# Reading a nanobody interface on an EthD domain

The binder covers a surface made of a helix, a long loop and a strand on an EthD domain-containing protein from Mycobacteriales. It is a nanobody (VHH), and both chains are numbered sequentially rather than by an antibody scheme. All structures and outcomes here are computed predictions, untested by experiment.

Target sequence: MARGMLIVESRPSSEDRRDEFDEWYVEVHMPEVLALDGFVSARRFRPLDGDGPYVSVYDMEGDDIGAIAKSMFAHARNGGFQMSDAMQFDPPPAMRVMELTTDLARAV

Starting nanobody: QVQLQESGGGLVQPGGSLRLSCAASGSLSLIFPEGWYRQPPGKQREWVATIVNERDPYYADSVKGRFAISRDNAKNTVYLQMNDLKPEDTAVYYCNAAGPGDNSWGQGTQVTVSS

Structure prediction before any mutation:
């Protein structure tokens, strides 16, 4: 059983649509991703300093992390996600698929 | 790797139409979404349209109702139908395919709208 993540950087299409972007992302988009096989949890981060992108991290578990990611992209192409133009497409969202190699906890 | 090739640009009069094509080749299993961008003379590149799937297009306000983005999954080709063209639509048009890692960009095709 492999573990990995999908990391996504995204921005609101404009400042006055930030609340719409946040609401759609949290209430619609993240739950739809988590409903797919192999996606187990998600965290979303706002930039602390300046106008950088939001970052979403989706934790993945399964026999083949690459296959889980491919299934998600196929689901998107088949109309499985409710997308929103409150998300900026210039630049387009940036994505990475990563496999976990080390899981080290802080000693108490 | 994904490689993208635009075609269909040219010179057209105001009010005319053009259809741009973006043919994709290489590893397509991780591509999502695809889009069209343009760079007007002396300006920064700007977003035109994005397609998530065959029935889920999004457009910049300046082109809504005039441009239509579509995708032929069998040919791995994205199209931009541009109608009622205006001088301000003059630009180099680029297609883009988003996906894990770096986004893929085409070489561009010139569209010139001039009377």
């Amino acid at each position: 059983m492999a573990r990995g993540m999908l990391i996504v950087e995204s921005r609101p299409s404009s400042e006055d649509r930030r609340d719409e972007f946040d609401e759609w992302y949290v209430e619609v988009h993240m739950p739809e991703v988590l409903a797919l096989d192999g996606f187990v949890s998600a965290r979303r981060f706002r930039p602390l300093d300046g106008d950088g992108p939001y970052v979403s991290v989706y934790d993945m578990e399964g026999d083949d992390i690459g296959a889980i990611a491919k299934s998600m992209f196929a689901h998107a192409r088949n109309g499985g996600f409710q997308m929103s133009d409150a998300m900026q497409f210039d630049p387009p969202p940036a994505m990475r698929v990563m496999e976990l190699t080390t899981d080290l906890a802080r000693a108490v | 790797q994904v490689q993208l090739q635009e075609s269909g640009g040219g010179l057209v009069q105001p009010g005319g139409s053009l259809r741009l094509s973006c043919a994709a080749s290489g590893s397509l299993s991780l591509i999502f979404p695809e889009g069209w961008y343009r760079q007007p003379p002396g300006k920064q590149r700007e977003w035109v349209a994005t397609i998530v799937n065959e029935r889920d297009p999004y457009y910049a306000d300046s082109v809504k109702g005039r441009f239509a983005i579509s995708r032929d999954n069998a040919k791995n080709t994205v199209y931009l139908q541009m109608n009622d063209l205006k001088p301000e639509d003059t630009a180099v048009y680029y297609c883009n395919a988003a996906g894990p890692g770096d986004n893929s960009w085409g070489q561009g095709t010139q569209v010139t709208v001039s009377s």

At the outset, CDR1 lies along the target helix bearing K70, F73, A76 and R77. CDR2 meets the target loop around M83, framework residues cover target F89 and D90, and CDR3 reaches the target strand from M95 to V97. Every substitution is in the binder, and each design is built on and compared with the best so far, called the incumbent.

## CDR1 and its surroundings

Q: What does L30→I do in CDR1?

A: It is expected to reduce affinity, so the starting design stays. Leucine touches target K70 and F73, while isoleucine keeps only K70, perhaps because it branches closer to the backbone. Binder F32 also loses target A76, and binder W47 loses a backbone hydrogen bond to target D90.

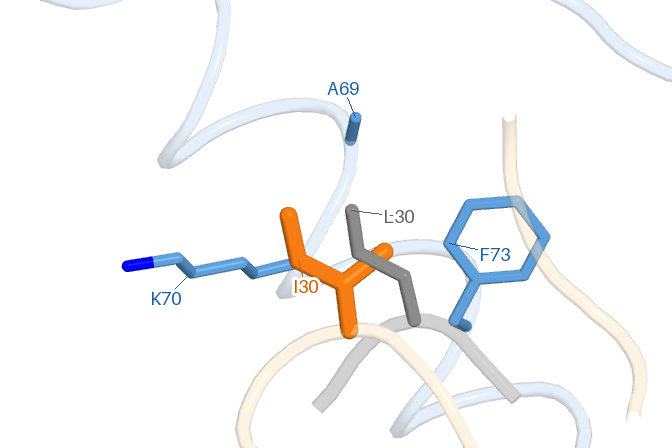
L30→I beside target A69, K70 and F73, with the old side chain gray, the new one orange and target residues blue. Throughout, dashed lines are the polar contacts of just the one model drawn; the text goes by what most predictions agree on, which may be fewer bonds.

Q: How does P33→L fare, further along CDR1?

A: The modelled interface improves, and this design becomes the incumbent. Proline has no lasting contact, whereas leucine reaches target F89 and P93, nonpolar partners that suit it. Binder F32 also gains target F81 and M95, and binder V52 gains target A76, suggesting a closer fit nearby.

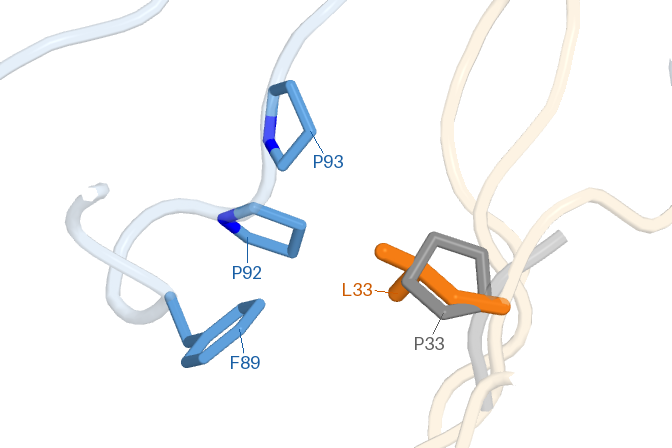
P33→L with target F89, P92 and P93.

Q: What follows from adding a hydroxyl with F32→Y?

A: Predicted affinity is about unchanged, and F32 stays. Phenylalanine sits among target F73, A76, F81, M83 and M95. Tyrosine keeps F73 and M95, adds P93, and hydrogen-bonds to the backbone of P93 and M95. Those gains may offset the lost packing and a lost salt bridge between binder R45 and target D90.

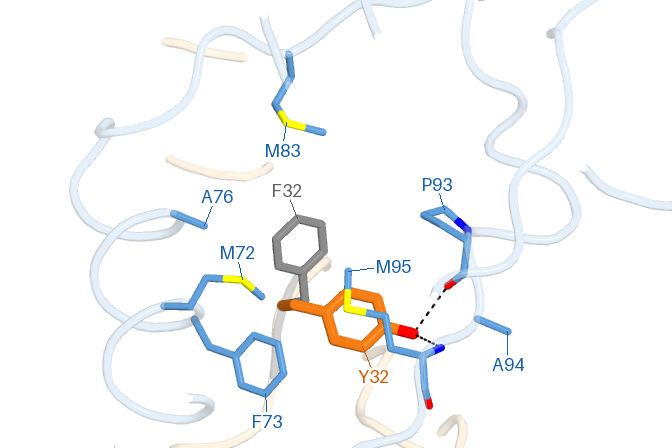
F32→Y among target F73, A76, M83, P93 and M95.

Q: What happens when L30→P is paired with D56→Y in CDR2?

A: The modelled interface deteriorates sharply, and the pair is dropped. In the incumbent, L30 rests against target K70 and D56 grazes target F81 and M83. The new design cannot be placed reliably on the target. Proline could distort CDR1 or tyrosine could crowd the target loop, but their effects cannot be separated.

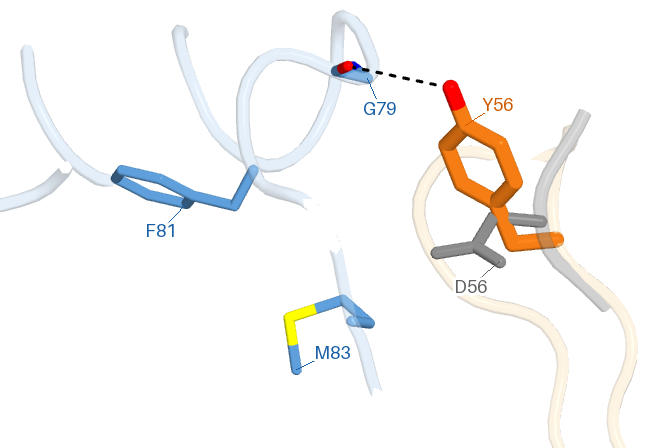
D56→Y near target G79, F81 and M83.

Q: And removing a small side chain with S29→G?

A: This is expected to reduce affinity greatly, so S29 stays. Serine contacts target K70, while glycine only brushes target R77. Binder F32 loses target A76, F81 and M83, although binder L30, L33 and V52 pick up contacts. Glycine's flexibility may let CDR1 shift and partly unseat F32.

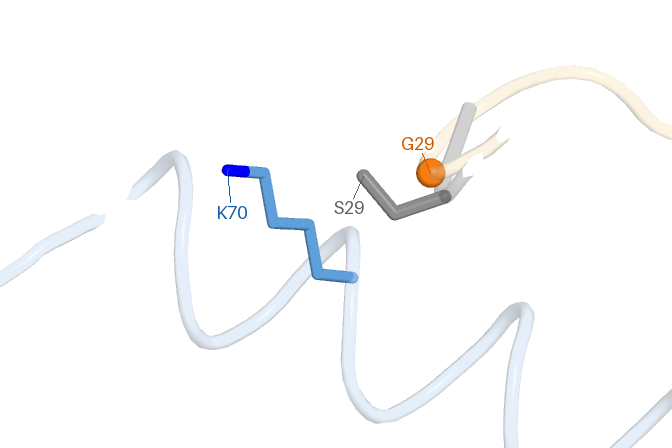
S29→G beside target K70.

## CDR2 and CDR1 around the target loop

Q: How does the design with F32→I and Y58→I compare?

A: The modelled interface deteriorates, and both rings are retained. I32 reaches only target F73 and M95, giving up A76, F81 and M83. In CDR2, I58 keeps target M83, D85 and F89 but loses S84 and tyrosine's hydrogen bond to the M83 backbone. Binder P100 gains contacts on the strand, apparently too little to compensate. Either substitution could be responsible.

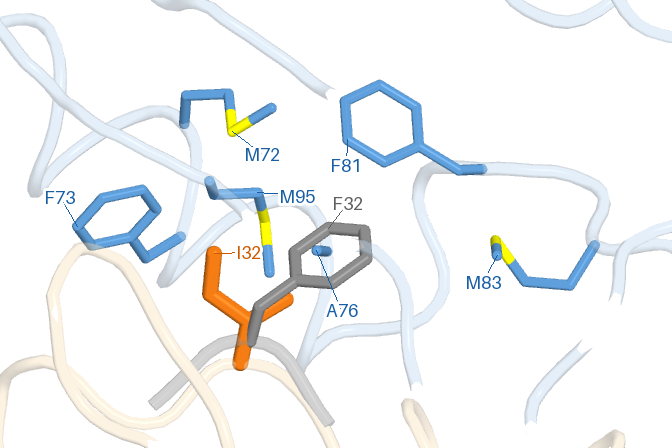
F32→I among target F73, A76, F81, M83 and M95.

Q: What comes of L28→Y in CDR1 with V52→P in CDR2?

A: Together they are expected to reduce affinity, and neither is kept. Position 28 hardly meets target R77 with either side chain. Proline at 52 holds target M83 but loses valine's contact with A76. Binder F32 trades target A76 and F81 for P93, and binder S29 leaves target K70, so the cost may lie in a wider rearrangement.

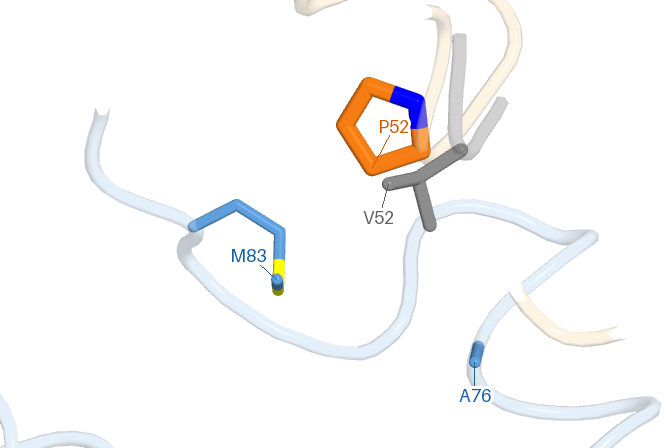
V52→P with target A76 and M83.

Q: What if F32→Y is combined with V52→D?

A: A large drop in affinity is predicted, and the incumbent stands. The model finds no dependable binding arrangement, so the new contacts are unknown. F32→Y alone is roughly neutral, which points to the aspartate or the combination. V52 lies against target A76 and M83, a nonpolar setting where burying a charge would probably be costly.

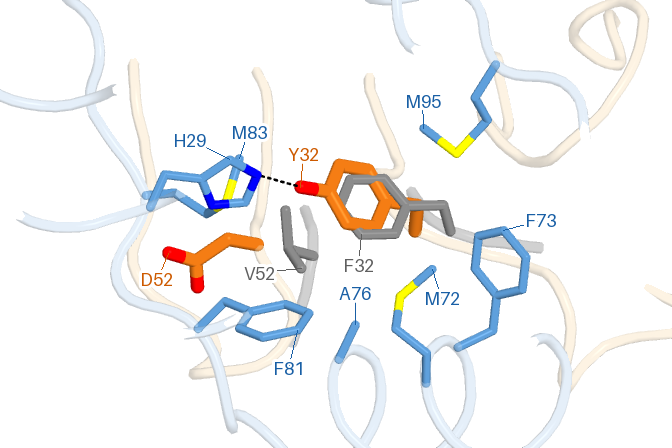
F32→Y and V52→D among target F73, A76, F81, M83 and M95.

Q: How is the same charge received next door, with N53→D?

A: The modelled interface is about as good as before, and N53 stays. Asparagine touches target R77 and G79, while aspartate keeps only G79. No salt bridge to R77 appears, so the charge has no evident benefit.

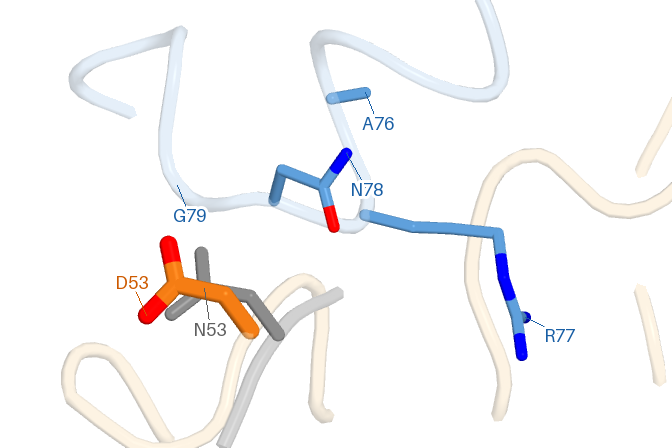
N53→D near target A76, R77 and G79.

## The strand, the helix and the loop's edge

Q: What is the effect of G101→K in CDR3?

A: Affinity is expected to fall, so G101 remains. Glycine makes a backbone-to-backbone hydrogen bond with target M95, whereas lysine has no persistent contact. The pairing may need glycine's small size or its freedom to adopt unusual backbone angles.

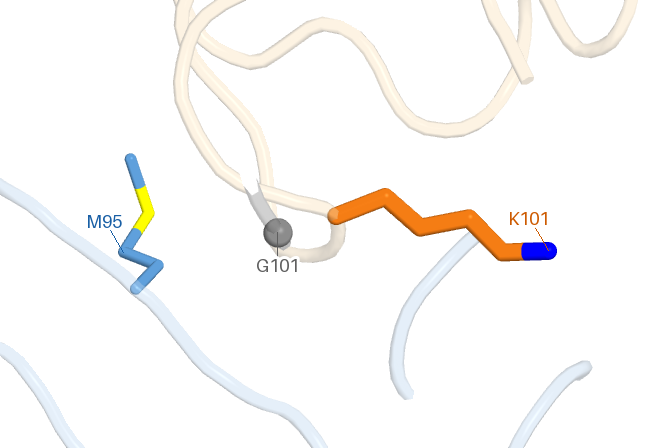
G101→K beside target M95.

Q: Where do L30→F and Y58→F lead?

A: They are expected to enhance affinity, and both enter the incumbent. L30 touches only target K70 at this stage, while F30 also reaches the aromatic target F73. F58 gives up the hydrogen bond to the target M83 backbone but still covers M83, S84, D85 and F89. The hydroxyl thus seems dispensable, though neither substitution can be credited alone.

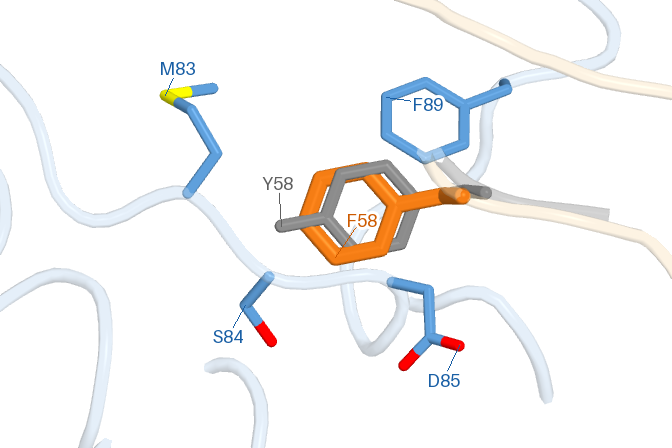
Y58→F with target M83, S84, D85 and F89.

Q: What does P100→S change in CDR3?

A: The modelled interface improves, and S100 is carried forward. Proline contacts target F73, R96 and V97. Serine lets go of R96, keeps the other partners and hydrogen-bonds to the V97 backbone. That bond may help, as may freeing the binder's backbone from the proline ring beside a strand.

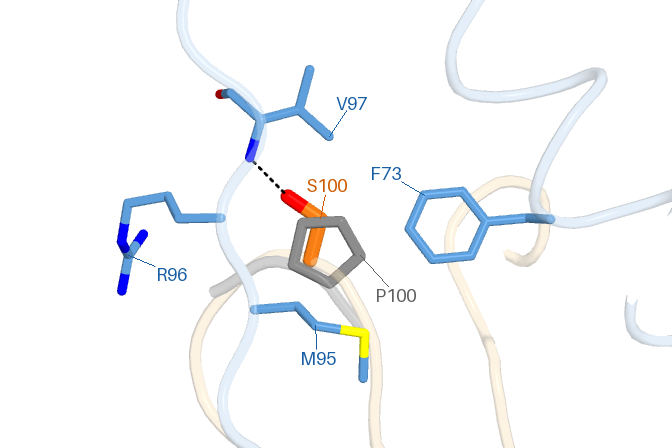
P100→S with target F73, M95, R96 and V97.

Q: How do the CDR2 neighbours D56→N and P57→I fare together?

A: The pair is expected to enhance affinity and joins the incumbent. D56 only skims target M83, while N56 rests against it and hydrogen-bonds to the backbone of target G80, F81 and M83. An amide can donate hydrogen bonds, which a charged aspartate side chain cannot. Binder N53 also gains bonds to the backbone of target A76 and G80, while binder S100 loses its packing against target V97. Position 57 has no stable contact either way, but replacing proline could help reshape CDR2.

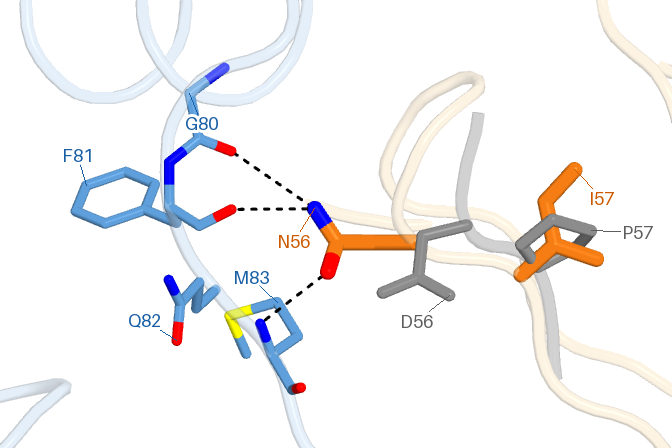
D56→N and P57→I beside target G80, F81, Q82 and M83.

## The hydrophobic patch and its rim

Q: What happens with F32→M?

A: Little change in affinity is predicted, and F32 is retained. Methionine loses target M72 but still spans F73, A76, F81, M83 and M95, so a long, flexible chain can apparently stand in for the ring. Elsewhere, binder L33 loses target F89 and P93, while binder Y37 and W47 gain contacts with target P92 and D90 respectively.

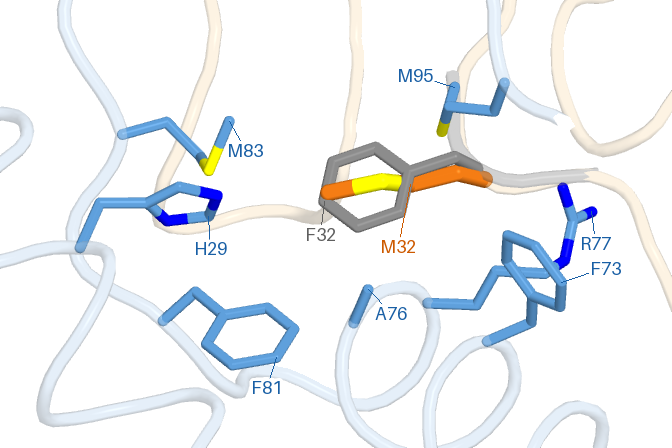
F32→M among target F73, A76, F81, M83 and M95.

Q: What about D102→P in CDR3?

A: The modelled interface holds roughly level, and D102 stays. Aspartate forms a salt bridge with target R96, and proline makes no regular contact. The bridge seems to add little, perhaps because water competes for both charges.

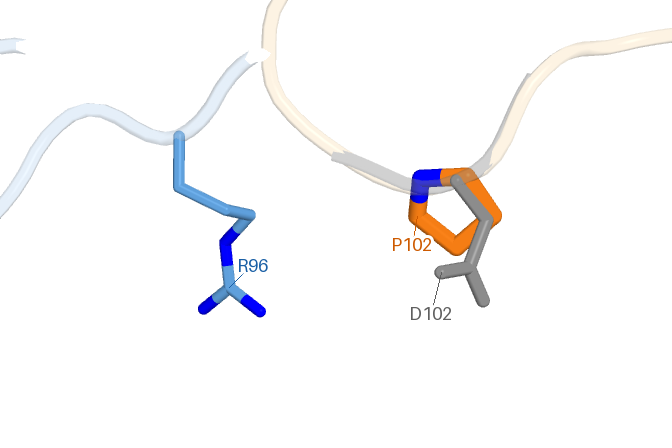
D102→P beside target R96.

Q: How does N53→D behave now that N56 and I57 are present?

A: Predicted affinity again hardly moves, leaving the incumbent in place. Aspartate touches target R77 and G79 but lacks asparagine's bonds to the backbone of target A76 and G80. Binder N56 also loses its bond to G80. The contacts do not explain why these losses cost so little.

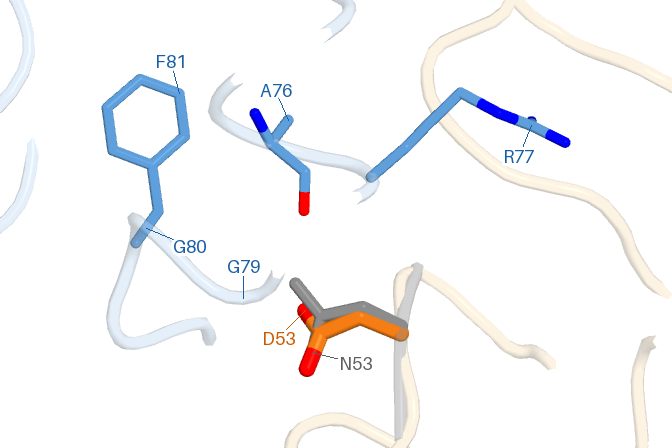
N53→D with target A76, R77, G79 and G80.

Q: What results from F30→L with S100→A?

A: The modelled interface is much the same, and neither is adopted. L30 loses target A69 but keeps K70 and F73. A100 still touches target F73, without serine's bond to the V97 backbone. Unless the effects cancel, neither the ring at 30 nor that bond is essential, so the earlier gain at 100 may owe more to removing proline.

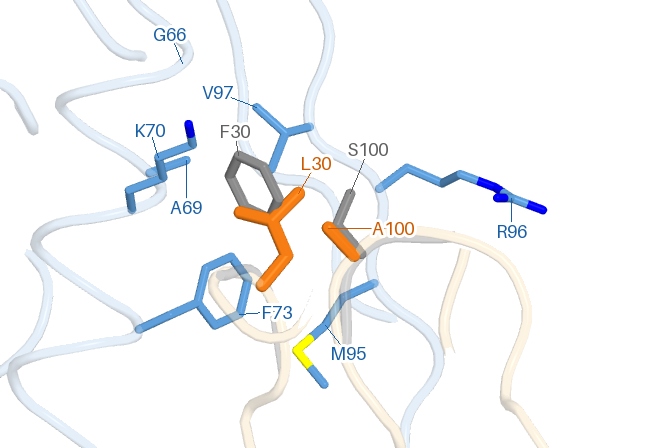
F30→L and S100→A with target A69, K70, F73 and V97.

Q: How does F32→V compare?

A: It is expected to reduce affinity, so F32 remains. Valine touches only target F73 and M95, losing M72, A76, F81 and M83. Binder L33 loses target F89, and binder N56 its bond to target G80. Set beside methionine, this suggests that the site needs reach as well as hydrophobicity.

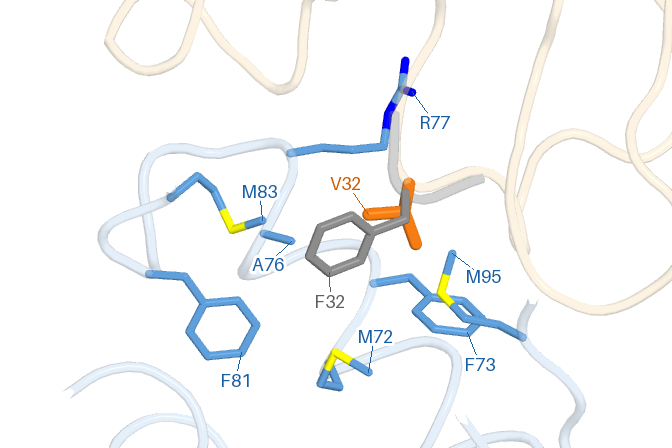
F32→V among target M72, F73, A76, F81, M83 and M95.

Q: What do I31→L in CDR1 and F58→L in CDR2 do?

A: The modelled interface deteriorates, and the incumbent is unchanged. Position 31 makes only glancing contact with target F73 and R77 in both designs. L58 keeps target D85 and F89 but loses M83 and S84, while binder S100 regains packing against target V97. Reduced coverage at 58 is the likelier cause, though it is not tested alone.

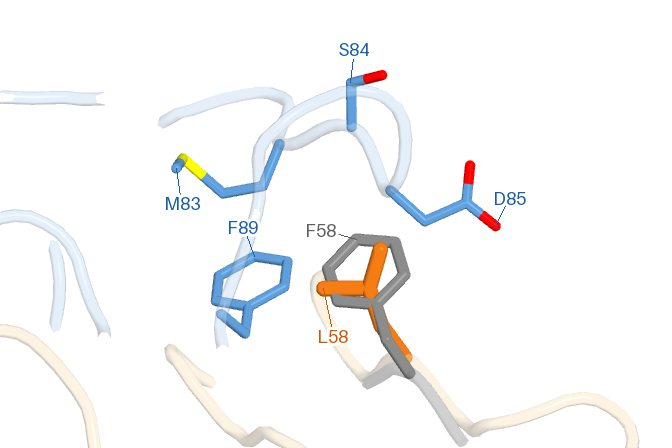
F58→L with target M83, S84, D85 and F89.

## The whole interface

The best design carries L30→F, P33→L, D56→N, P57→I, Y58→F and P100→S. Its interface is modelled with confidence, and its predicted affinity is far higher than that of the starting design.

Final nanobody: QVQLQESGGGLVQPGGSLRLSCAASGSLSFIFLEGWYRQPPGKQREWVATIVNERNIFYADSVKGRFAISRDNAKNTVYLQMNDLKPEDTAVYYCNAAGSGDNSWGQGTQVTVSS

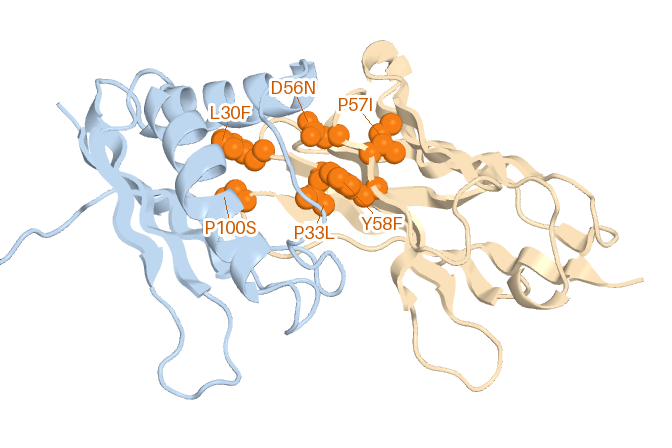
The final complex, with the target pale blue, the binder pale orange and side chains that differ from the start as orange spheres.

On this target, the predictions favor a large or long hydrophobic side chain at binder 32, such as phenylalanine or methionine, spanning target F73, A76, F81, M83 and M95. Around it, they favor phenylalanine or leucine at binder 30 against the helix, leucine at 33, valine at 52 and an aromatic ring at 58. Target F89 is covered by binder L33 and F58 together with Y37, W47 and T50, which are never varied.

The favored polar contacts mostly address the target's backbone: binder N56, introduced with I57, bonds to the loop, and binder G101 pairs with target M95. A small residue suits binder 100, while charge at 53 or 102 makes little predicted difference.

The predictions argue against glycine at binder 29, isoleucine at 30, short branched side chains at 32 and lysine at 101. With less certainty, since these appear only in pairs, they also disfavor proline at 30, aspartate or proline at 52, tyrosine at 56 and loss of the ring at 58.